Nanobody design against a phage head-tail connector protein

The target is the phage gp6-like head-tail connector protein from Mycobacteriaceae.

Target sequence: MAAVTATQLGAYLNRTLNTTQADAVITMVTSLAESYTRGVGFTDHIPNSEIAAVVLGASARVISNARGLEFSEQYGPQSVAFHAAFGSWTVAEVFCLNRFRRRSA

Starting nanobody, numbered sequentially along the chain: DVQLVESGGGVVQPGGSLRLSCVASGYTYGILVWGWYRQAPGKEREKVAHIKIVGDTDYADSAKGRFTISRDESKNTVYLQMNSLRPEDTAAYYCRADSLRGGKAYWGQGTLVTVSS

The predicted pose of the binder on its target:
Amino acid sequence: MAAVTATQLGAYLNRTLNTTQADAVITMVTSLAESYTRGVGFTDHIPNSEIAAVVLGASARVISNARGLEFSEQYGPQSVAFHAAFGSWTVAEVFCLNRFRRRSA
Amino acid sequence: DVQLVESGGGVVQPGGSLRLSCVASGYTYGILVWGWYRQAPGKEREKVAHIKIVGDTDYADSAKGRFTISRDESKNTVYLQMNSLRPEDTAAYYCRADSLRGGKAYWGQGTLVTVSS
């Protein structure tokens, strides 16, 4: 299991990214996914491969939706700009994440 | 690459309150969890409270109902509001941050809290 990285996101989007922005977006999306599954599918905050794919795709969506999106020390990763760019989980993302909510195997 | 500096410790009487602060500096764009730990003399370091970047909080049983962790995103600062302090809360309090970047945990140098009459 490995954390989603700015390098993976750049490769996924076939673009050179602002690393600070990419790290902030990935961190927020990873934490949102962990909150959604209540920790199921995570080890020390690192997602399994299935959840990592969701995080990667959702992070790509946030980066792509965010015209001039900036994270600064004053505004932080939970800024209004992030929430506007994220919106909500897509149906496909929820479908995957729901397999990891607190349920019996 | 992350430095954590705690402040706000001191000496208080039982029943008193303190607010601890932890200012993060350096490359903070991978930190997903901040937390407070404490270590009393002769004891192992133990979790007090965690706060995630999305706002979820988690508390040790000994802290529930008395302590509140919070975060000021604009100042890169995490707080621990400690109310109804007891002598057994006497300890060195440490700030910790967990980063996804490199899978690293960072620790502050600690701030001393003494609760005595």

All structures and outcomes here are computed predictions, and none has been confirmed by experiment.

The first round makes the replacement D56E in the binder's CDR2, where Asp56 hydrogen bonds to Ser35 on a target helix. Checked in silico, it looks like a wash. Glu56 keeps the charge but is one methylene longer, and it only grazes Ser35, which suggests that the hydrogen bond contributes little. The starting design remains the parent sequence, the best so far and the basis for the next round.

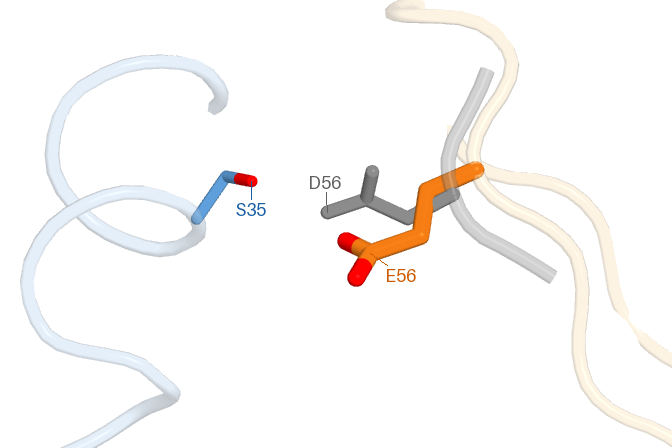
D56E beside target Ser35, with the old side chain in gray, the new one in orange and target residues in blue. Only one of the repeated predictions is pictured each time, with dashes for its possible hydrogen bonds; some don't hold up in repeat predictions, and the text doesn't count them.

Next comes D98F in CDR3, where Asp98 has no lasting contact with the target. This replacement is likely an improvement. Phe98 rests against His45 in a target loop, and binder Leu32 gains contact with target Thr30. An aromatic ring probably offers a packing surface that the small, charged aspartate could not. Phe98 enters the parent sequence.

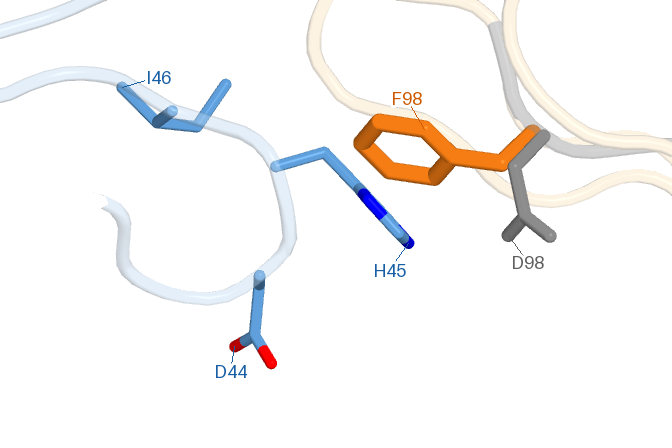
D98F with target Asp44, His45 and Ile46.

Round three pairs I31F and L32I in CDR1. Ile31 only brushes target Thr27, while Leu32 lies against Thr30 and His45. With both replacements, the complex is predicted to form less readily. Phe31 still hardly reaches Thr27, and Ile32 adds target Thr27 and Ser31, but binder Tyr27 loses its contacts with Thr20 and Asp23, including the hydrogen bond to the latter. A shift in the loop may be responsible, though either replacement could cause it. Neither is kept.

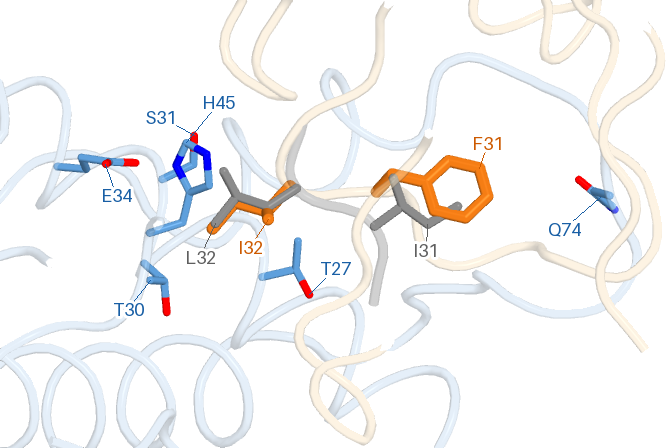
I31F and L32I with target Thr27, Thr30, Ser31 and His45.

Y29F removes a hydroxyl in CDR1, where Tyr29 sits against target Thr20 and hydrogen bonds through its backbone to Thr27. The binder's modelled hold on the target is about the same. Phe29 packs against target Thr20 and Glu73, and its backbone now bonds to that of Ala24. The hydroxyl seems dispensable, but without a gain the parent sequence retains tyrosine.

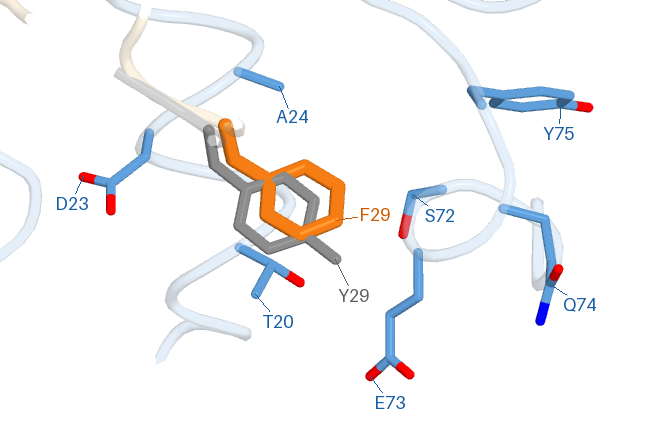
Y29F with target Thr20, Ala24 and Glu73.

In CDR2, I53R and V54N are tried together. Ile53 contacts target Thr27 and Met28, and Val54 contacts target Ser31 and Leu32. In silico, the pair looks like a major downgrade. The variant has no reliable pose, so no new contacts can be described. Charged and polar groups plausibly suit this methionine and leucine surface poorly, although their separate effects are unknown. The pair is dropped.

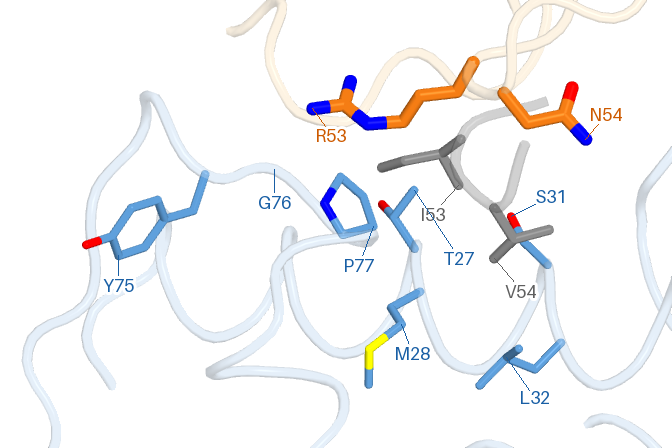
I53R and V54N with target Thr27, Met28, Ser31 and Leu32.

Round six, Y29G, removes the whole side chain that rests on target Thr20. It is likely a severe setback. Gly29 only skims the target, and binder Tyr27 also loses Thr20. Binder Thr28 gains a hydrogen bond to the backbone of target Gln74, and binder Lys52 packs against Glu34, apparently without compensating. Since phenylalanine is tolerated, the ring seems to matter, and glycine may also make the loop more flexible. Tyr29 stays.

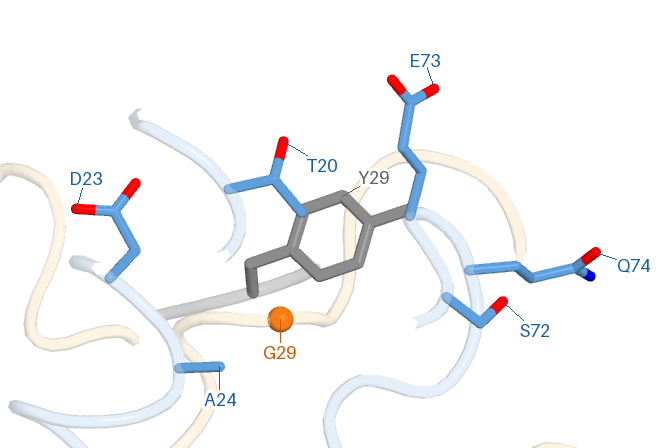
Y29G with target Thr20, Asp23, Ala24 and Glu73.

K52Y changes the CDR2 lysine that forms a salt bridge with target Glu34. Upon this replacement, the complex is predicted to form far less readily, and no dependable pose emerges. Tyrosine is neutral and bulky, so it probably both forfeits the charge pairing and fits the space poorly. The parent sequence keeps Lys52.

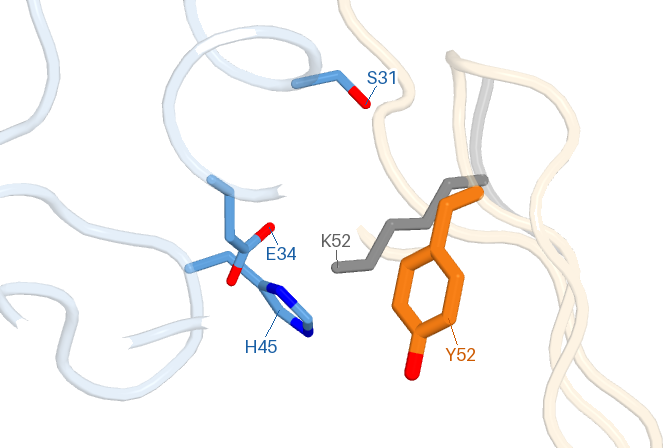
K52Y laid onto the parent's pose, with target Ser31, Glu34 and His45.

Round eight combines Y27W in CDR1 with L100I in CDR3. Tyr27 packs against target Thr20 and Asp23 and hydrogen bonds to Asp23, while Leu100 touches Thr27 and Thr30. With these replacements, the predicted hold loosens sharply. Trp27 preserves the tyrosine's contacts and adds Thr19. Ile100 keeps Thr30 but trades Thr27 for Ala3 and Ile26, and binder Phe98 gains Ile46. These contacts do not explain the loss or show which replacement causes it. Both are discarded.

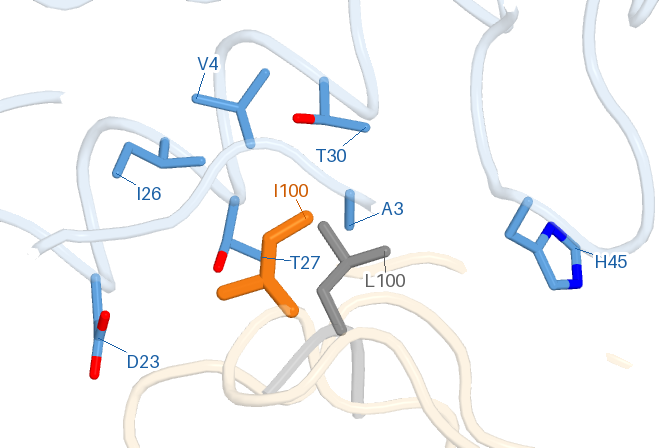
L100I with target Ala3, Ile26, Thr27 and Thr30.

I53M acts on the CDR2 isoleucine that lies against target Thr27 and Met28. The computed result looks like a steep downgrade. Met53 retains those partners, reaches Pro77 and bonds through its backbone to Gln78, while binder Tyr29 loses its backbone bond to Thr27. The contacts offer no clear explanation. Perhaps this site prefers a compact, branched side chain to a long, flexible one, even when both are hydrophobic. Ile53 remains.

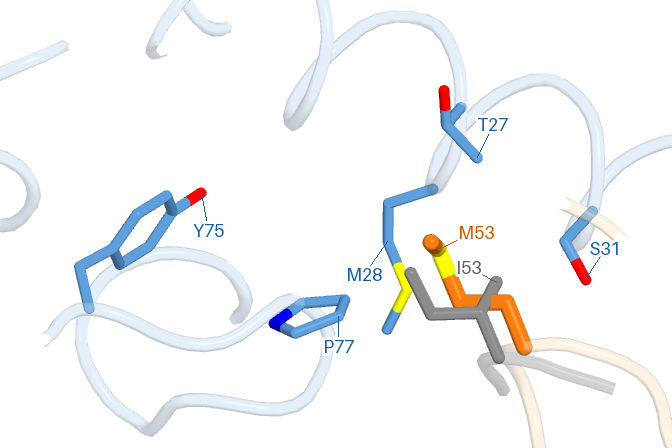
I53M with target Thr27, Met28 and Pro77.

Round ten introduces G103E in CDR3, at a glycine with no persistent target contact. It is likely an improvement. Glu103 hydrogen bonds to the backbone of target Ala3 and packs against Ala3 and Ile46. Binder Phe98 also gains Ile46, although the bond from binder Tyr29 to Thr27 lapses. Glutamate appears long enough to bring its carboxylate to the target's N-terminal loop and so extend the interface. It joins Phe98 in the parent sequence.

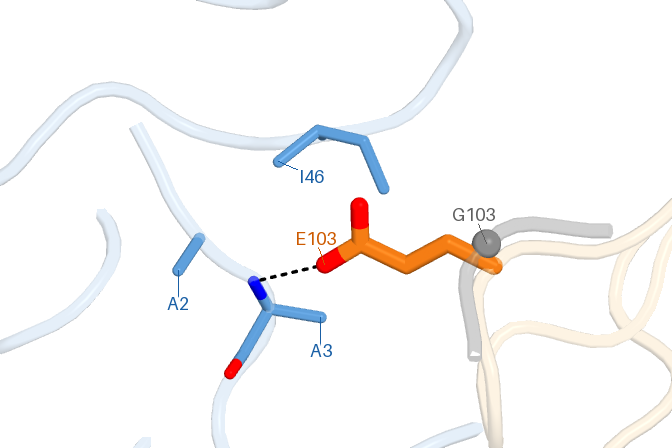
G103E with target Ala2, Ala3 and Ile46.

L32H alters the CDR1 leucine that now contacts target Thr27, Thr30 and His45. Upon L32H, the modelled complex forms less readily. His32 keeps His45, touches Ser31 and hydrogen bonds to Glu34, but leaves both threonines. Elsewhere in the binder, Tyr29 regains its bond to Thr27 and Lys52 packs against Glu34. Aliphatic packing on the threonines seems worth more than the new polar contact, and the replacement is not adopted.

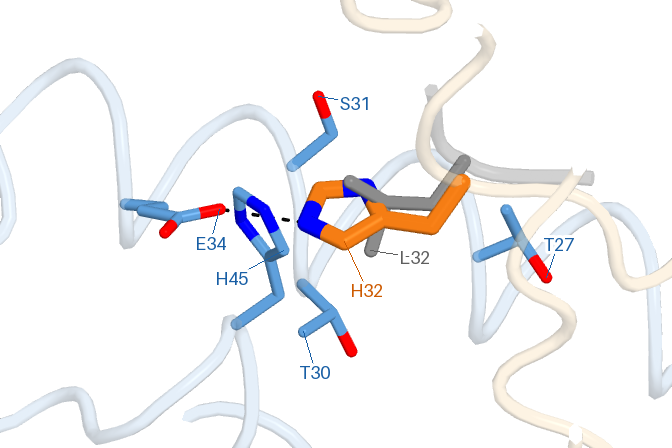
L32H with target Thr27, Thr30, Glu34 and His45.

Round twelve tests Y29K, with the parent's Tyr29 lying against target Thr20 and Glu73. With Y29K, the hold is predicted to weaken greatly. Lys29 touches Thr20 but forms no salt bridge with Glu73. Binder Leu32 gains Ser31, while binder Tyr27 loses Thr20, as it does with Gly29. A flexible, charged chain probably cannot support this part of CDR1 as a flat ring does. The parent sequence is unchanged.

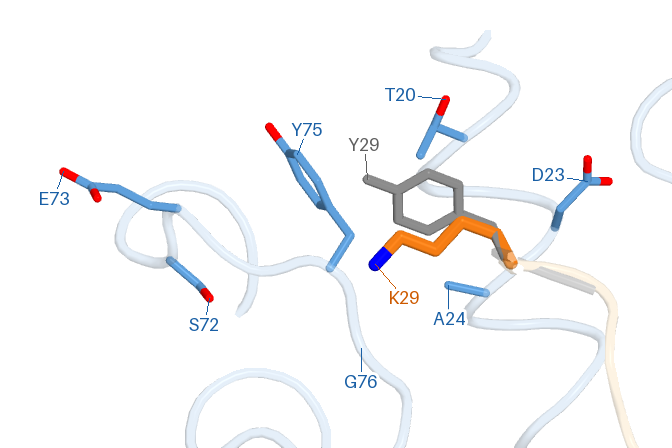
Y29K with target Thr20, Asp23 and Glu73.

Y29H and L100Q follow as a pair. Tyr29 contacts target Thr20 and Glu73, and Leu100 contacts Ala3, Thr27 and Thr30. Checked in silico, they look like a large downgrade. His29 keeps only Thr20, binder Tyr27 again loses that residue, and Gln100 makes only glancing contacts. A smaller, more polar ring and an amide in place of leucine could each weaken nonpolar packing, and their shares cannot be separated. Neither goes forward.

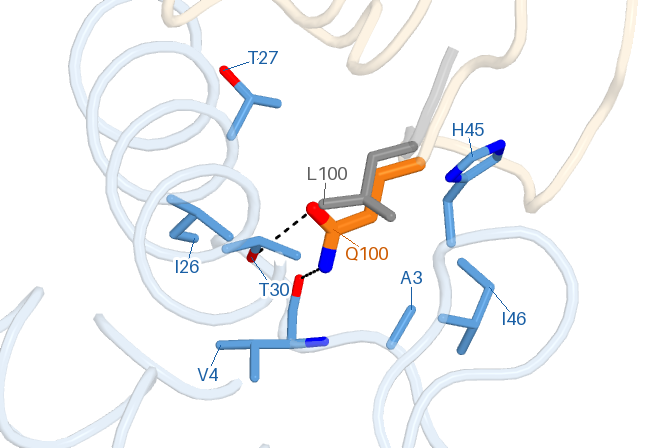
L100Q with target Ala3, Val4, Ile26, Thr27, Thr30 and Ile46.

Round fourteen combines L32I in CDR1 with R101K in CDR3. Leu32 rests on target Thr27, Thr30 and His45, and Arg101 forms a salt bridge with Asp23. Together they are likely an improvement. Ile32 adds Ser31 to the leucine's partners, Lys101 preserves the salt bridge, and binder Tyr29 recovers its backbone bond to Thr27. Isoleucine may fit the helix more closely, but neither replacement is tested alone, so the credit belongs to the pair. The result does hint that Phe31 was the liability in round three. Both replacements enter the parent sequence.

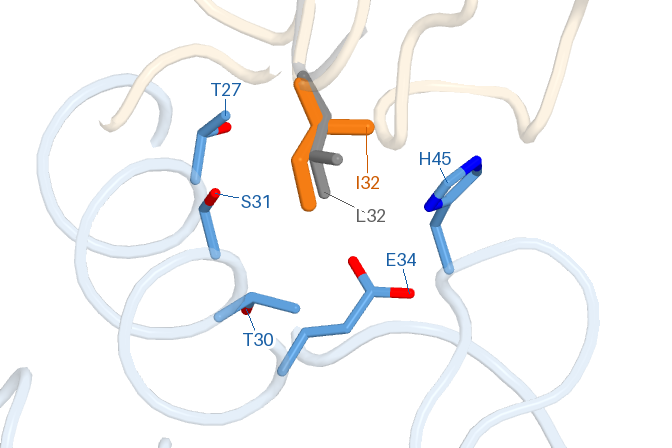
L32I with target Thr27, Thr30, Ser31 and His45.

L100Y and E103D both fall in CDR3. Leu100 packs against target Ala3, Thr27 and Thr30, while Glu103 bonds to the Ala3 backbone and touches Ile46. Upon these replacements, the complex is expected to form less readily. Tyr100 contacts Asp23, Ile26 and Thr27 and hydrogen bonds to Asp23, whose salt bridge with binder Lys101 disappears. Asp103 has no stable contact, and binder Ile32 and Phe98 lose His45 and Ile46, respectively. Tyrosine may compete with the lysine, and aspartate may be too short to reach Ala3. The pair is set aside.

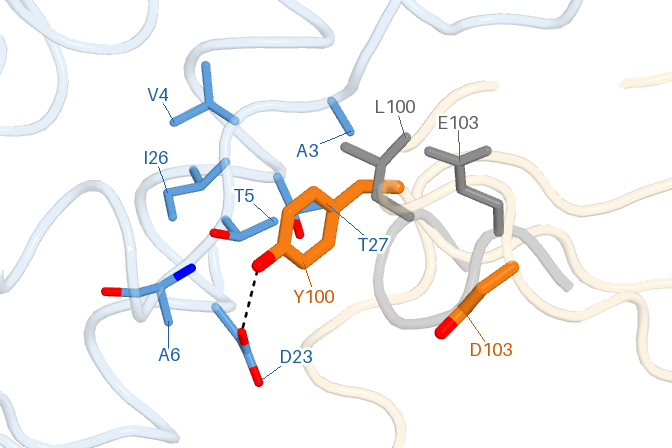
L100Y and E103D with target Ala3, Asp23, Ile26 and Thr27.

Y27F removes the hydroxyl from the CDR1 tyrosine that packs against target Thr20 and Asp23 and hydrogen bonds to Asp23. With Y27F, the computed hold loosens. Phe27 still touches Asp23 but loses the hydrogen bond and the Thr20 contact. The same chemical change is neutral at binder position 29, so a hydroxyl's value seems to depend on having a partner. Tyr27 is retained.

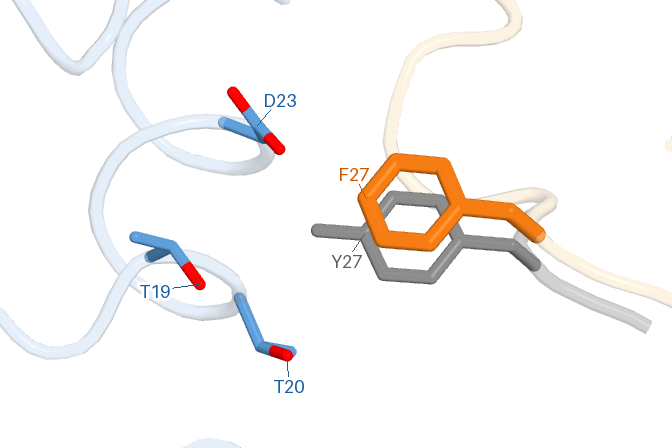
Y27F with target Thr19, Thr20 and Asp23.

Round seventeen makes K52Y and V54Y in CDR2, where Lys52 pairs with target Glu34 and Val54 lies against target Ser31 and Leu32. In silico, this looks like a substantial downgrade. Tyr52 touches His45, with no salt bridge, and Tyr54 contacts Ser31, Ser35 and Pro77 but leaves Leu32. Binder Tyr27 loses Thr20. K52Y alone was already very unfavorable in an earlier parent and could account for the result, so little can be inferred about Tyr54. Neither is kept.

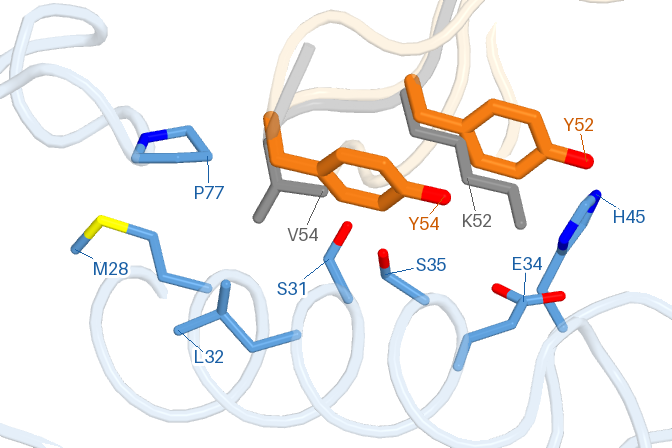
K52Y and V54Y with target Ser31, Leu32, Glu34, Ser35, His45 and Pro77.

I32Y and K52Y together replace the CDR1 isoleucine on target Thr27, Thr30, Ser31 and His45 and the CDR2 lysine paired with Glu34. They are likely a serious setback, and the variant cannot be placed on the target with confidence. Every variant carrying Tyr52 fares much worse, which points to the lost salt bridge or the added bulk there. Tyr32 may add crowding, but its own effect is unknown. The parent sequence stands.

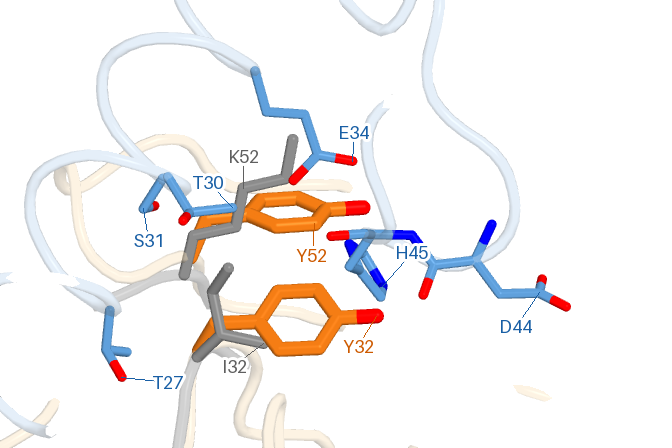
I32Y and K52Y laid onto the parent's pose, with target Thr30, Ser31, Glu34 and His45.

The best design overall is the parent sequence from round fourteen, carrying L32I, D98F, R101K and G103E. It is predicted to bind far better than the starting design, and its interface is modelled with confidence.

Final sequence: DVQLVESGGGVVQPGGSLRLSCVASGYTYGIIVWGWYRQAPGKEREKVAHIKIVGDTDYADSAKGRFTISRDESKNTVYLQMNSLRPEDTAAYYCRAFSLKGEKAYWGQGTLVTVSS

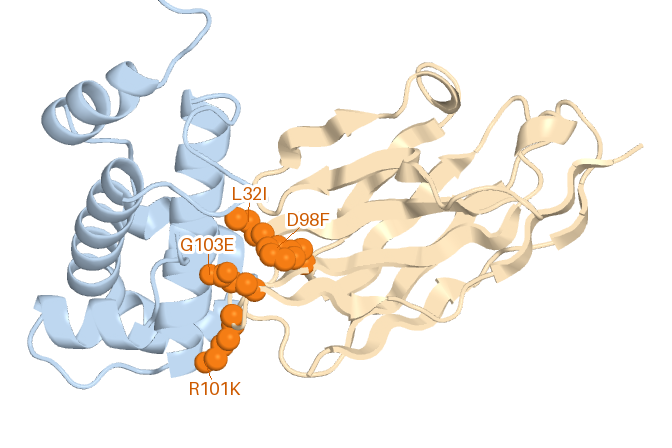
The final complex, with the target in pale blue, the binder in pale orange and the side chains that differ from the start as orange spheres.

The predictions favor a binder that covers the target's helical face from Thr20 to Ser35 with nonpolar side chains and supplies partners for its acids. Target Glu34 calls for the positive charge of binder Lys52. Target Asp23 takes both a positive residue at binder position 101 and the hydroxyl of Tyr27. Near target Thr20, binder position 29 does best with tyrosine or phenylalanine.

Between these sites, the models favor aliphatic residues: isoleucine or leucine at binder position 32, Ile53 against target Met28, Val54 against target Leu32, and Leu100 against target Thr27 and Thr30. The case for Val54 and Leu100 is less certain, because they are only changed alongside other residues. The target's loops offer further predicted gains, through binder Phe98 near His45 and Ile46 and binder Glu103 reaching the backbone of Ala3.

The predictions argue against tyrosine at binder position 52, glycine or lysine at 29, phenylalanine at 27, methionine at 53, and polar residues in place of the aliphatic core. They also give little reason to pursue extra contacts for their own sake, since several variants touch new target residues and still fare worse.